Interviewer: The site on this bacterial hypoxanthine phosphoribosyltransferase mixes greasy side chains with charged ones. How does a minibinder cover the first kind without stranding the second away from water?

The target sequence is: MWRRTLNDPETLISEKDIGTRVDELAAEISSDYADKGELVLIGVLKGAFIFLADLSRKLTIPRLIEFIAISSYQHGSMPSGAVRLVMDVRASIEGRHVLIVEDIVDTGHTLHYLIDMLESRGPASIRTCALLRKEHKTEVDIEVDYLGFKIGDEWVVGYGLDFAERDRTLPYIGVIQPDDPD

The starting binder is: GKEWEKEALKEIIEDLEKGFKGVAFIPFPDGSFLLAWLEEEDGIYTLNILIDYKGKFYEYIEEWDEDEDETVEELAEKILEIIKEALAEVESQ

Backbone model:
């Protein structure tokens, strides 16, 4: 990393604490899937890339790594909240055990959309894993099967999370003030 | 090094021929890996590259205008060259 910043974000969740929690999640997931054959991990880009990388290396079960990317519709008259599948999984998930790996669950709408879409493809099972969940922002009744940390309404960056393409590569979760003049 | 380039080029070509986004996922023996994919909007290509290099994270984005005369092989070779440049920059850190 060669990027320089004038003000590093205040730490909310340290690199060490993230590492410890990812170890715990990996052990829990490995235990739950020990007898289920290969687990298909689907990372939601771009935010989940770092979390998926660390998690996948710590699993002790057979796994396949896949990625999915979703963006909102850009210019034009598309409905508000519409999404476009930018990158889909390359392998069939029919009959397979699937774990969706997200960076943060805010309102729950993205995760709900992904679950509905992927279930239509006939997997043997779908569960969800998220590094972060904003509890007071949840608008959809959705459970996260494997959760890293619960957080409040802070604006967070780092460990895959960005603000205006900034701070994504920080090794920790930091807090920023969106209206900070610096 | 050179063998991963041949495998990556093959994957990119096959992905583009299937109508997908030229996805390349390249794991390396030391646990590093690279993910790249191409997006197209309004005649502009955007290549996204995410690298985990020995536990450190890097992100690169390259944009250029679509060339309608470009073959799949030429596009894939351009994608691979950009990937190689990004990886070389990371390795020089």
């Amino acid at each position: 990393m060669w990027r320089r910043t004038l003000n590093d974000p205040e730490t909310l969740i340290s690199e060490k604490d993230i590492g410890t929690r990812v170890d715990e999640l990996a052990a829990e997931i490995s235990s739950d899937y020990a007898d289920k054959g290969e687990l298909v991990l689907i990372g939601v880009l771009k935010g989940a890339f770092i979390f998926l990388a660390d998690l996948s290396r710590k699993l002790t079960i057979p796994r396949l790594i896949e990625f999915i990317a979703i963006s909102s519709y850009q210019h034009g008259s598309m409905p508000s909240g519409a999404v476009r599948l930018v990158m889909d999984v390359r392998a069939s998930i029919e009959g397979r055990h699937v774990l969706i790996v997200e960076d943060i669950v805010d309102t729950g709408h993205t995760l709900h959309y992904l679950i509905d879409m992927l279930e239509s493809r006939g997997p043997a099972s779908i569960r969800t894993c998220a590094l972060l969940r904003k509890e007071h922002k949840t608008e959809v009744d959705i459970e996260v099967d494997y959760l890293g940390f619960k957080i409040g309404d802070e604006w967070v960056v780092g460990y895959g999370l960005d603000f205006a393409e900034r701070d994504r590569t920080l090794p920790y979760i930091g807090v920023i003030q969106p209206d900070d003049p610096d | 090094g050179k063998e991963w380039e041949k495998e990556a080029l093959k994957e990119i070509i096959e992905d583009l021929e299937k109508g997908f986004k030229g996805v390349a996922f390249i794991p390396f023996p030391d646990g590093s890996f690279l993910l790249a994919w191409l997006e197209e909007e309004d005649g502009i290509y955007t290549l996204n590259i995410l690298i985990d290099y020995k536990g450190k994270f890097y992100e690169y984005i390259e944009e250029w205008d679509e060339d309608e005369d470009e073959t799949v092989e030429e596009l894939a070779e351009k994608i691979l060259e950009i990937i190689k440049e990004a990886l070389a920059e990371v390795e020089s850190q």

Designer: It lays a four-stranded sheet across the site, with a helix alongside. Every structure and change in binding here is computed by a predictive model, and none is measured.

Interviewer: Each candidate edits the running best binder. What about F57W? On strand 4, F57 touches the target's F49, I50, R168 and T169.

Designer: Predicted affinity decreases. Tryptophan trades the target's R168 for A53, and the binder's E59 loses its salt bridge to target K46. The bulkier ring may disturb its neighbours, so the start stays.

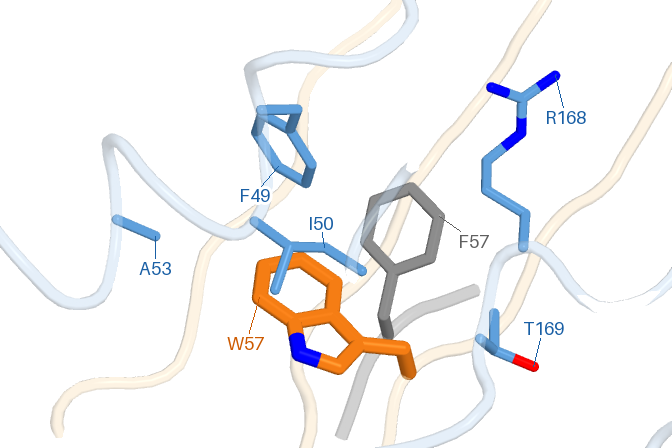
F57W near target F49, I50, A53, R168 and T169, with the old side chain gray, the new one orange and target residues blue. In every panel, a dashed line is a polar contact in that particular model; some don't hold up in repeat predictions, and the text doesn't count them.

Interviewer: And K21I, where a loop lysine grazes the target's V86?

Designer: Computed binding is essentially unchanged, and the edit is not kept. Isoleucine settles against V86, but the binder's F57 leaves target R168, perhaps cancelling any benefit.

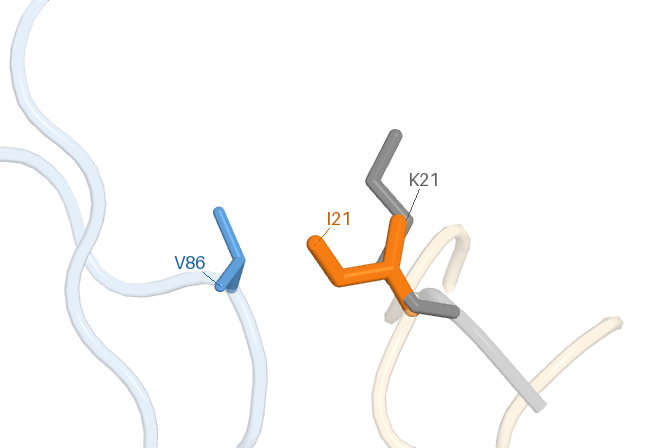
K21I beside target V86, with the old binder laid onto the new pose.

Interviewer: L50 on strand 3 rests against the target's F49. What does L50A do?

Designer: The modelled interaction gets weaker. Alanine still reaches F49, but the binder's W37 and E39 lose target M87 and V86, respectively. Leucine stays; its bulk probably helps seat the sheet.

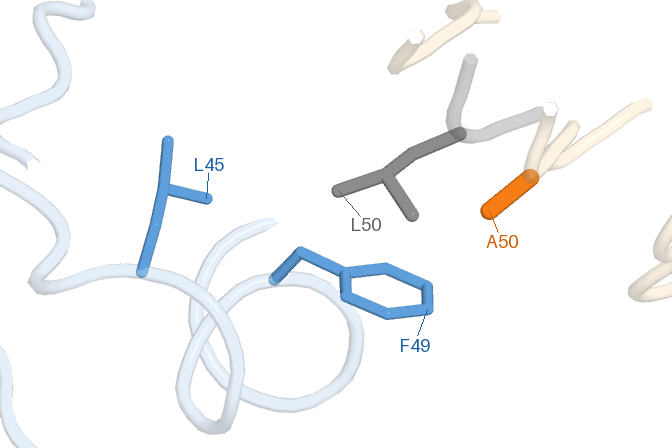
L50A with target L45 and F49.

Interviewer: What about F57H, replacing that ring against the target's F49, I50, R168 and T169?

Designer: Predicted binding is stronger, making this the running best. Histidine keeps all those partners but R168, while the binder's F33 gains target F67 and its D52 gains target A53. A smaller, more polar ring may suit this border between greasy and charged surface.

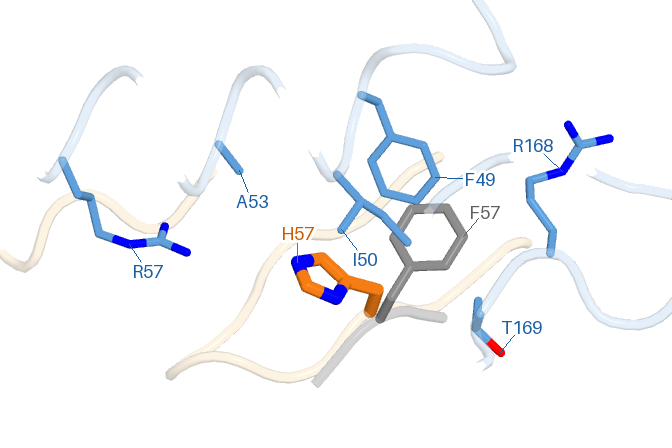
F57H among target F49, I50, A53, R57, R168 and T169.

Interviewer: G22, in a loop, has no lasting contact with the target. How does G22L fare?

Designer: Computed binding goes down, so glycine stays. Leucine meets the target's M87 and R90, with a backbone hydrogen bond to R90. However, the binder's V23 loses both residues and its E11 loses a salt bridge to R90. The new contacts seem not to repay those displaced.

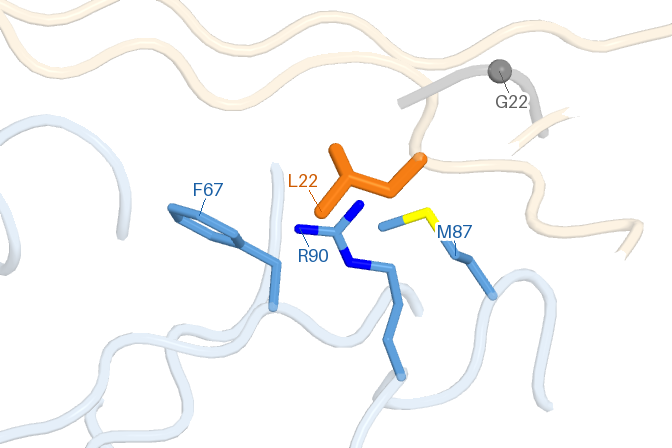
G22L near target F67, M87 and R90, with the old binder laid onto the new pose.

Interviewer: E59 on strand 4 forms salt bridges with the target's K46 and R168. What happens with E59W?

Designer: Predicted affinity decreases sharply, and the edit is dropped. Tryptophan lies against both residues but cannot balance their charges, which likely explains the cost.

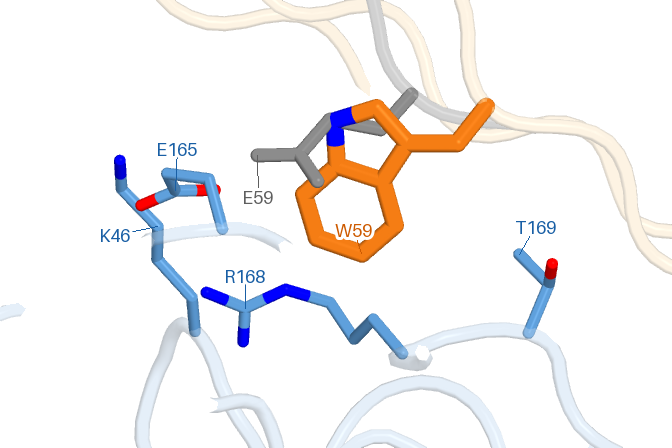
E59W with target K46, E165, R168 and T169.

Interviewer: And G31A, where strand 2 just brushes the target's R57?

Designer: This candidate is predicted to bind more weakly and is set aside. Alanine contacts R57, but the bridge from binder E11 to target R90 disappears. The local contacts offer no clear explanation.

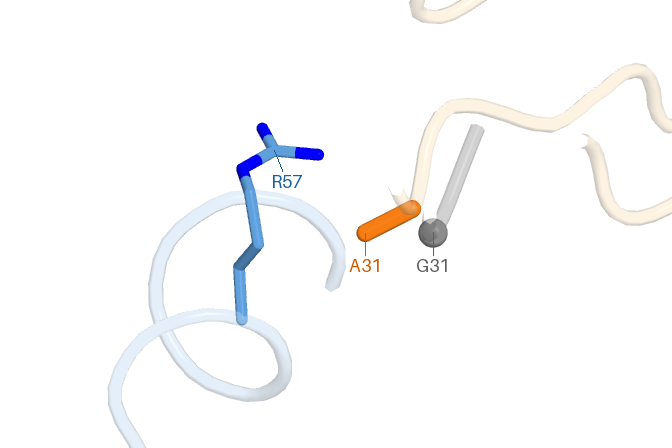
G31A beside target R57.

Interviewer: Take E11Q/F33W/E39R. The helix residue E11 pairs with target R90. On strand 2, F33 touches target A53 and F67, and E39 touches target V86.

Designer: The modelled interaction gets much weaker, so none is kept. Glutamine replaces the salt bridge with a hydrogen bond, tryptophan exchanges target F67 for F49, and arginine leaves V86 to skim target R84. Lost charge pairing and altered packing could both matter, but the edits cannot be judged separately.

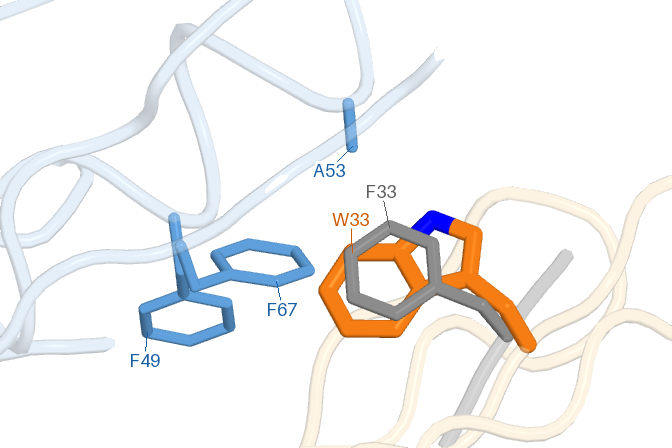
F33W with target F49, A53 and F67.

Interviewer: I51 on strand 3 hardly reaches the target's F49. What about I51L?

Designer: Predicted binding is weaker, and isoleucine remains. Leucine makes the same marginal contact, so the contacts do not explain this result.

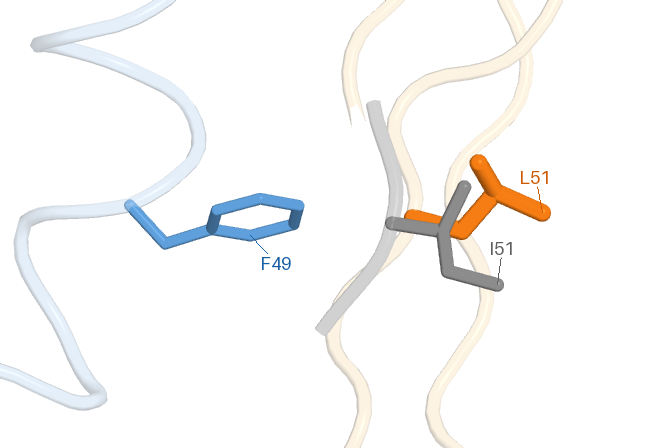
I51L near target F49.

Interviewer: How about K6E/G22L/F33M? Neither K6, in the helix, nor G22 has a steady partner, while F33 sits against target A53 and F67.

Designer: Predicted affinity increases, and all three enter the running best. The pose shifts. E6 still has no steady partner, but L22 now nestles against target L45, F67 and M87, with a backbone hydrogen bond to R90. M33 meets target F49, A53 and I65.

G22L alone lowers computed binding, so its setting appears to matter. Flexible methionine may let the sheet settle where leucine fits, though no candidate isolates that effect.

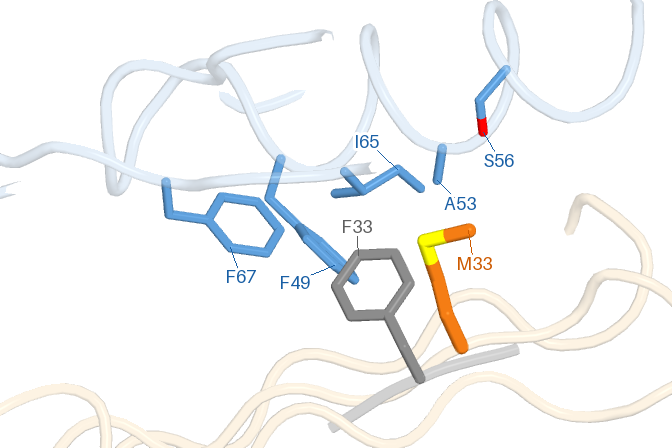
F33M among target F49, A53, S56, I65 and F67.

Interviewer: H57 now touches the target's I50 and hydrogen bonds to its D54. What does the reversal H57F do?

Designer: Computed binding goes down. Phenylalanine contacts target I50, Y159 and T169 but cannot make that hydrogen bond. Histidine stays, and its advantage in both poses suggests a preference for a small polar ring.

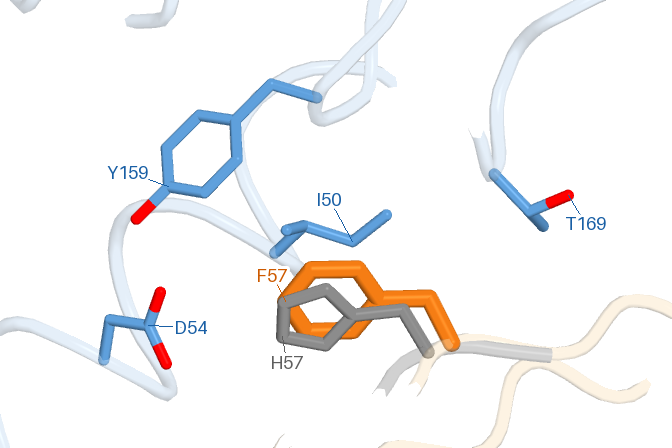
H57F with target I50, D54, Y159 and T169.

Interviewer: And E59N? Here E59 bridges to the target's R168 but also lies near its negatively charged E165.

Designer: The modelled interaction gets weaker, so glutamate is retained. Asparagine only skims target E165 and T169. As with tryptophan, removing the charge removes a salt bridge, which seems to outweigh any relief from repulsion.

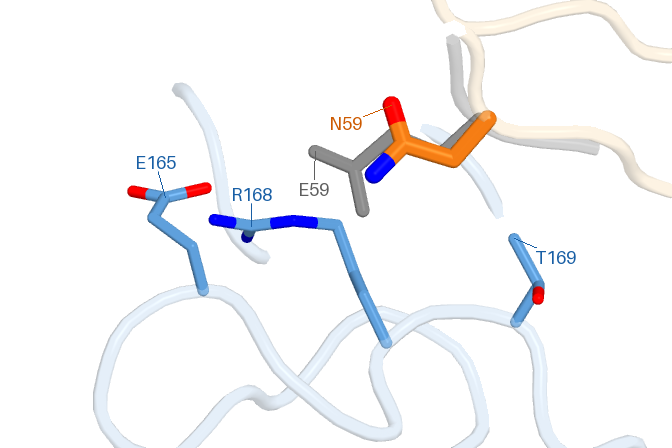
E59N near target E165, R168 and T169.

Interviewer: I61 on strand 4 makes glancing contact with target E165. What comes of I61F?

Designer: Predicted affinity decreases, and the edit is left behind. F61 reaches the target's M1 and R3, with a hydrogen bond between its backbone and M1's. Meanwhile the binder's L22, L50 and H57 lose their links to target L45, R168 and D54, respectively. Engaging the target's chain end may compromise the central fit.

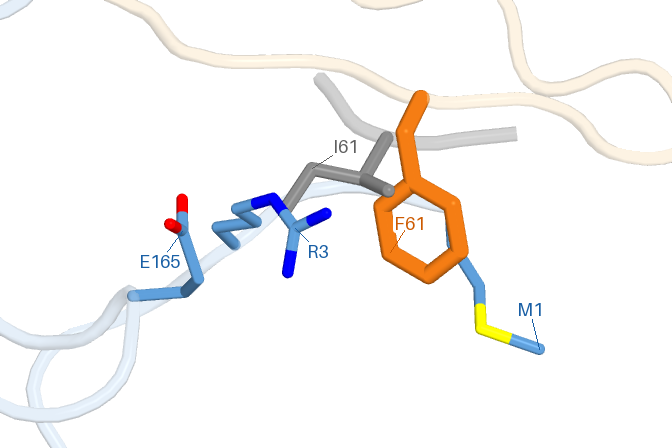
I61F with target M1, R3 and E165.

Interviewer: Consider D15N/L22F/G55V. D15 in the helix pairs with target R90. L22 holds target L45, F67, M87 and R90, and the loop residue G55 brushes target D54 and R57.

Designer: It is predicted to bind more weakly, so the running best stands. Asparagine gives up the salt bridge, phenylalanine retains only M87, and valine leans on R57. Either loss could contribute, but the individual effects are unresolved.

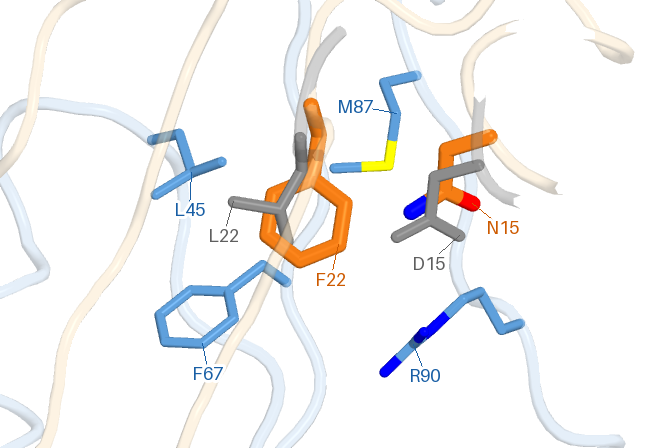
L22F and D15N with target L45, F67, M87 and R90.

Interviewer: F25 on strand 1 lies against the target's I65 and F67. What about F25L?

Designer: Computed binding goes down steeply. Leucine scarcely reaches either residue, and the binder's L22 loses target L45 and F67. Phenylalanine stays, its broad ring apparently both covering this patch and supporting the neighbouring packing.

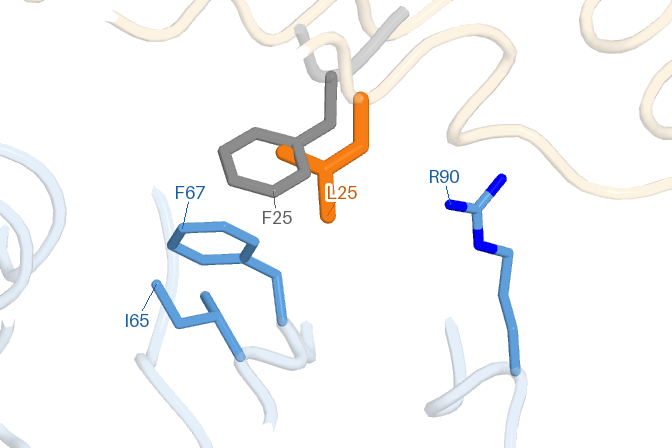
F25L near target I65, F67 and R90.

Interviewer: N48 on strand 3 is only marginally in touch with target K46 and E165. How does N48D fare?

Designer: The modelled interaction gets stronger, and this becomes the running best. Aspartate forms a salt bridge with K46, while the binder's E11 regains target R90 and its W37 gains target V86. Since the side chain's size hardly changes, the added charge is the likely cause.

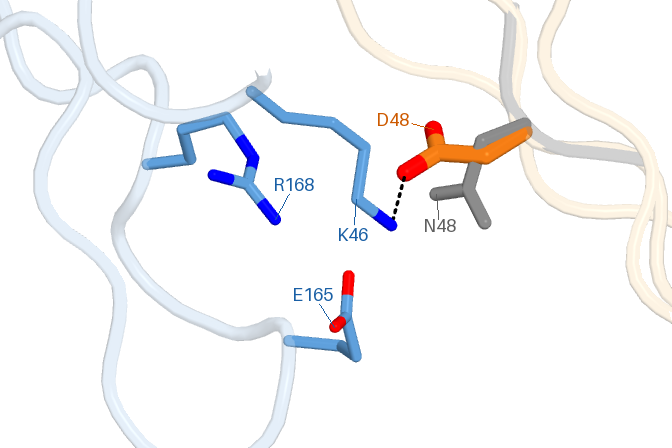
N48D with target K46, E165 and R168.

Interviewer: And D48E, lengthening the acid that pairs with target K46?

Designer: Predicted binding is weaker, so aspartate stays. Glutamate bridges to both K46 and R168 on the target, so the contacts alone do not account for it. The longer chain may cost more to hold in place.

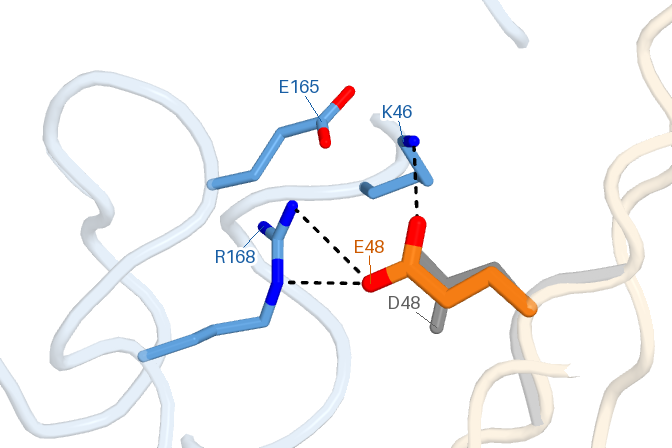
D48E with target K46, E165 and R168.

Interviewer: K21 now rests on the target's V86. What does K21R do?

Designer: Predicted affinity stays about level, and lysine is kept. Arginine also rests on V86, suggesting either long chain serves. New contacts from binder F20 to target M87 and binder D48 to target R168 bring no evident benefit.

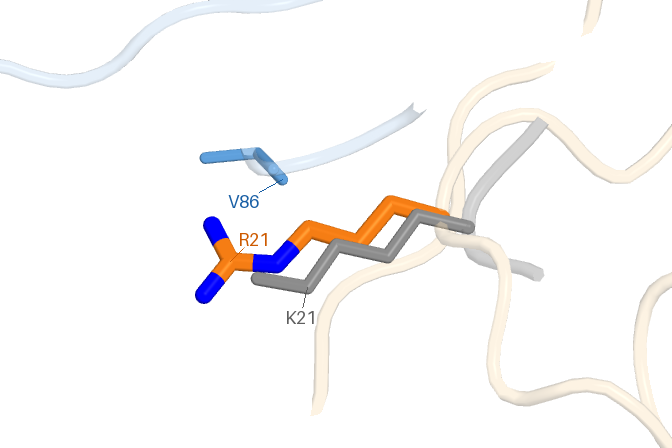
K21R beside target V86.

Interviewer: Which design comes out best overall?

Designer: The one carrying K6E/G22L/F33M/N48D/F57H. It is predicted to bind far more tightly than the start, with a confidently modelled interface.

Its sequence is: GKEWEEEALKEIIEDLEKGFKLVAFIPFPDGSMLLAWLEEEDGIYTLDILIDYKGKHYEYIEEWDEDEDETVEELAEKILEIIKEALAEVESQ

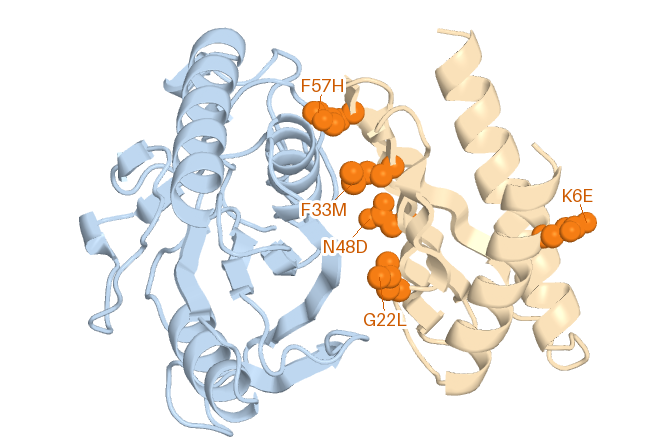
The whole final complex, with the target pale blue, the binder pale orange and side chains that differ from the start as orange spheres.

Interviewer: So what does this target want from a binder?

Designer: The predictions favor a fitted hydrophobic centre. The binder's L22, F25, M33, L35, W37 and L50 together cover the target's L45, F49, A53, I65, F67 and M87. Phenylalanine is preferred to leucine at 25, and leucine to alanine at 50. L22 and M33 are supported only as a set with E6, while the case for L35 and W37 rests on contacts alone.

Around that centre, they favor acids facing the target's positive charges: binder D48 against K46, E59 against R168, and, less directly tested, E11 and D15 against R90. Binder position 57 does best with histidine, beside target I50 and D54.

They argue against neutralizing the binder's E59, lengthening its D48, enlarging its ring at 57, or adding bulk that gains contacts at the edge while giving up those in the centre.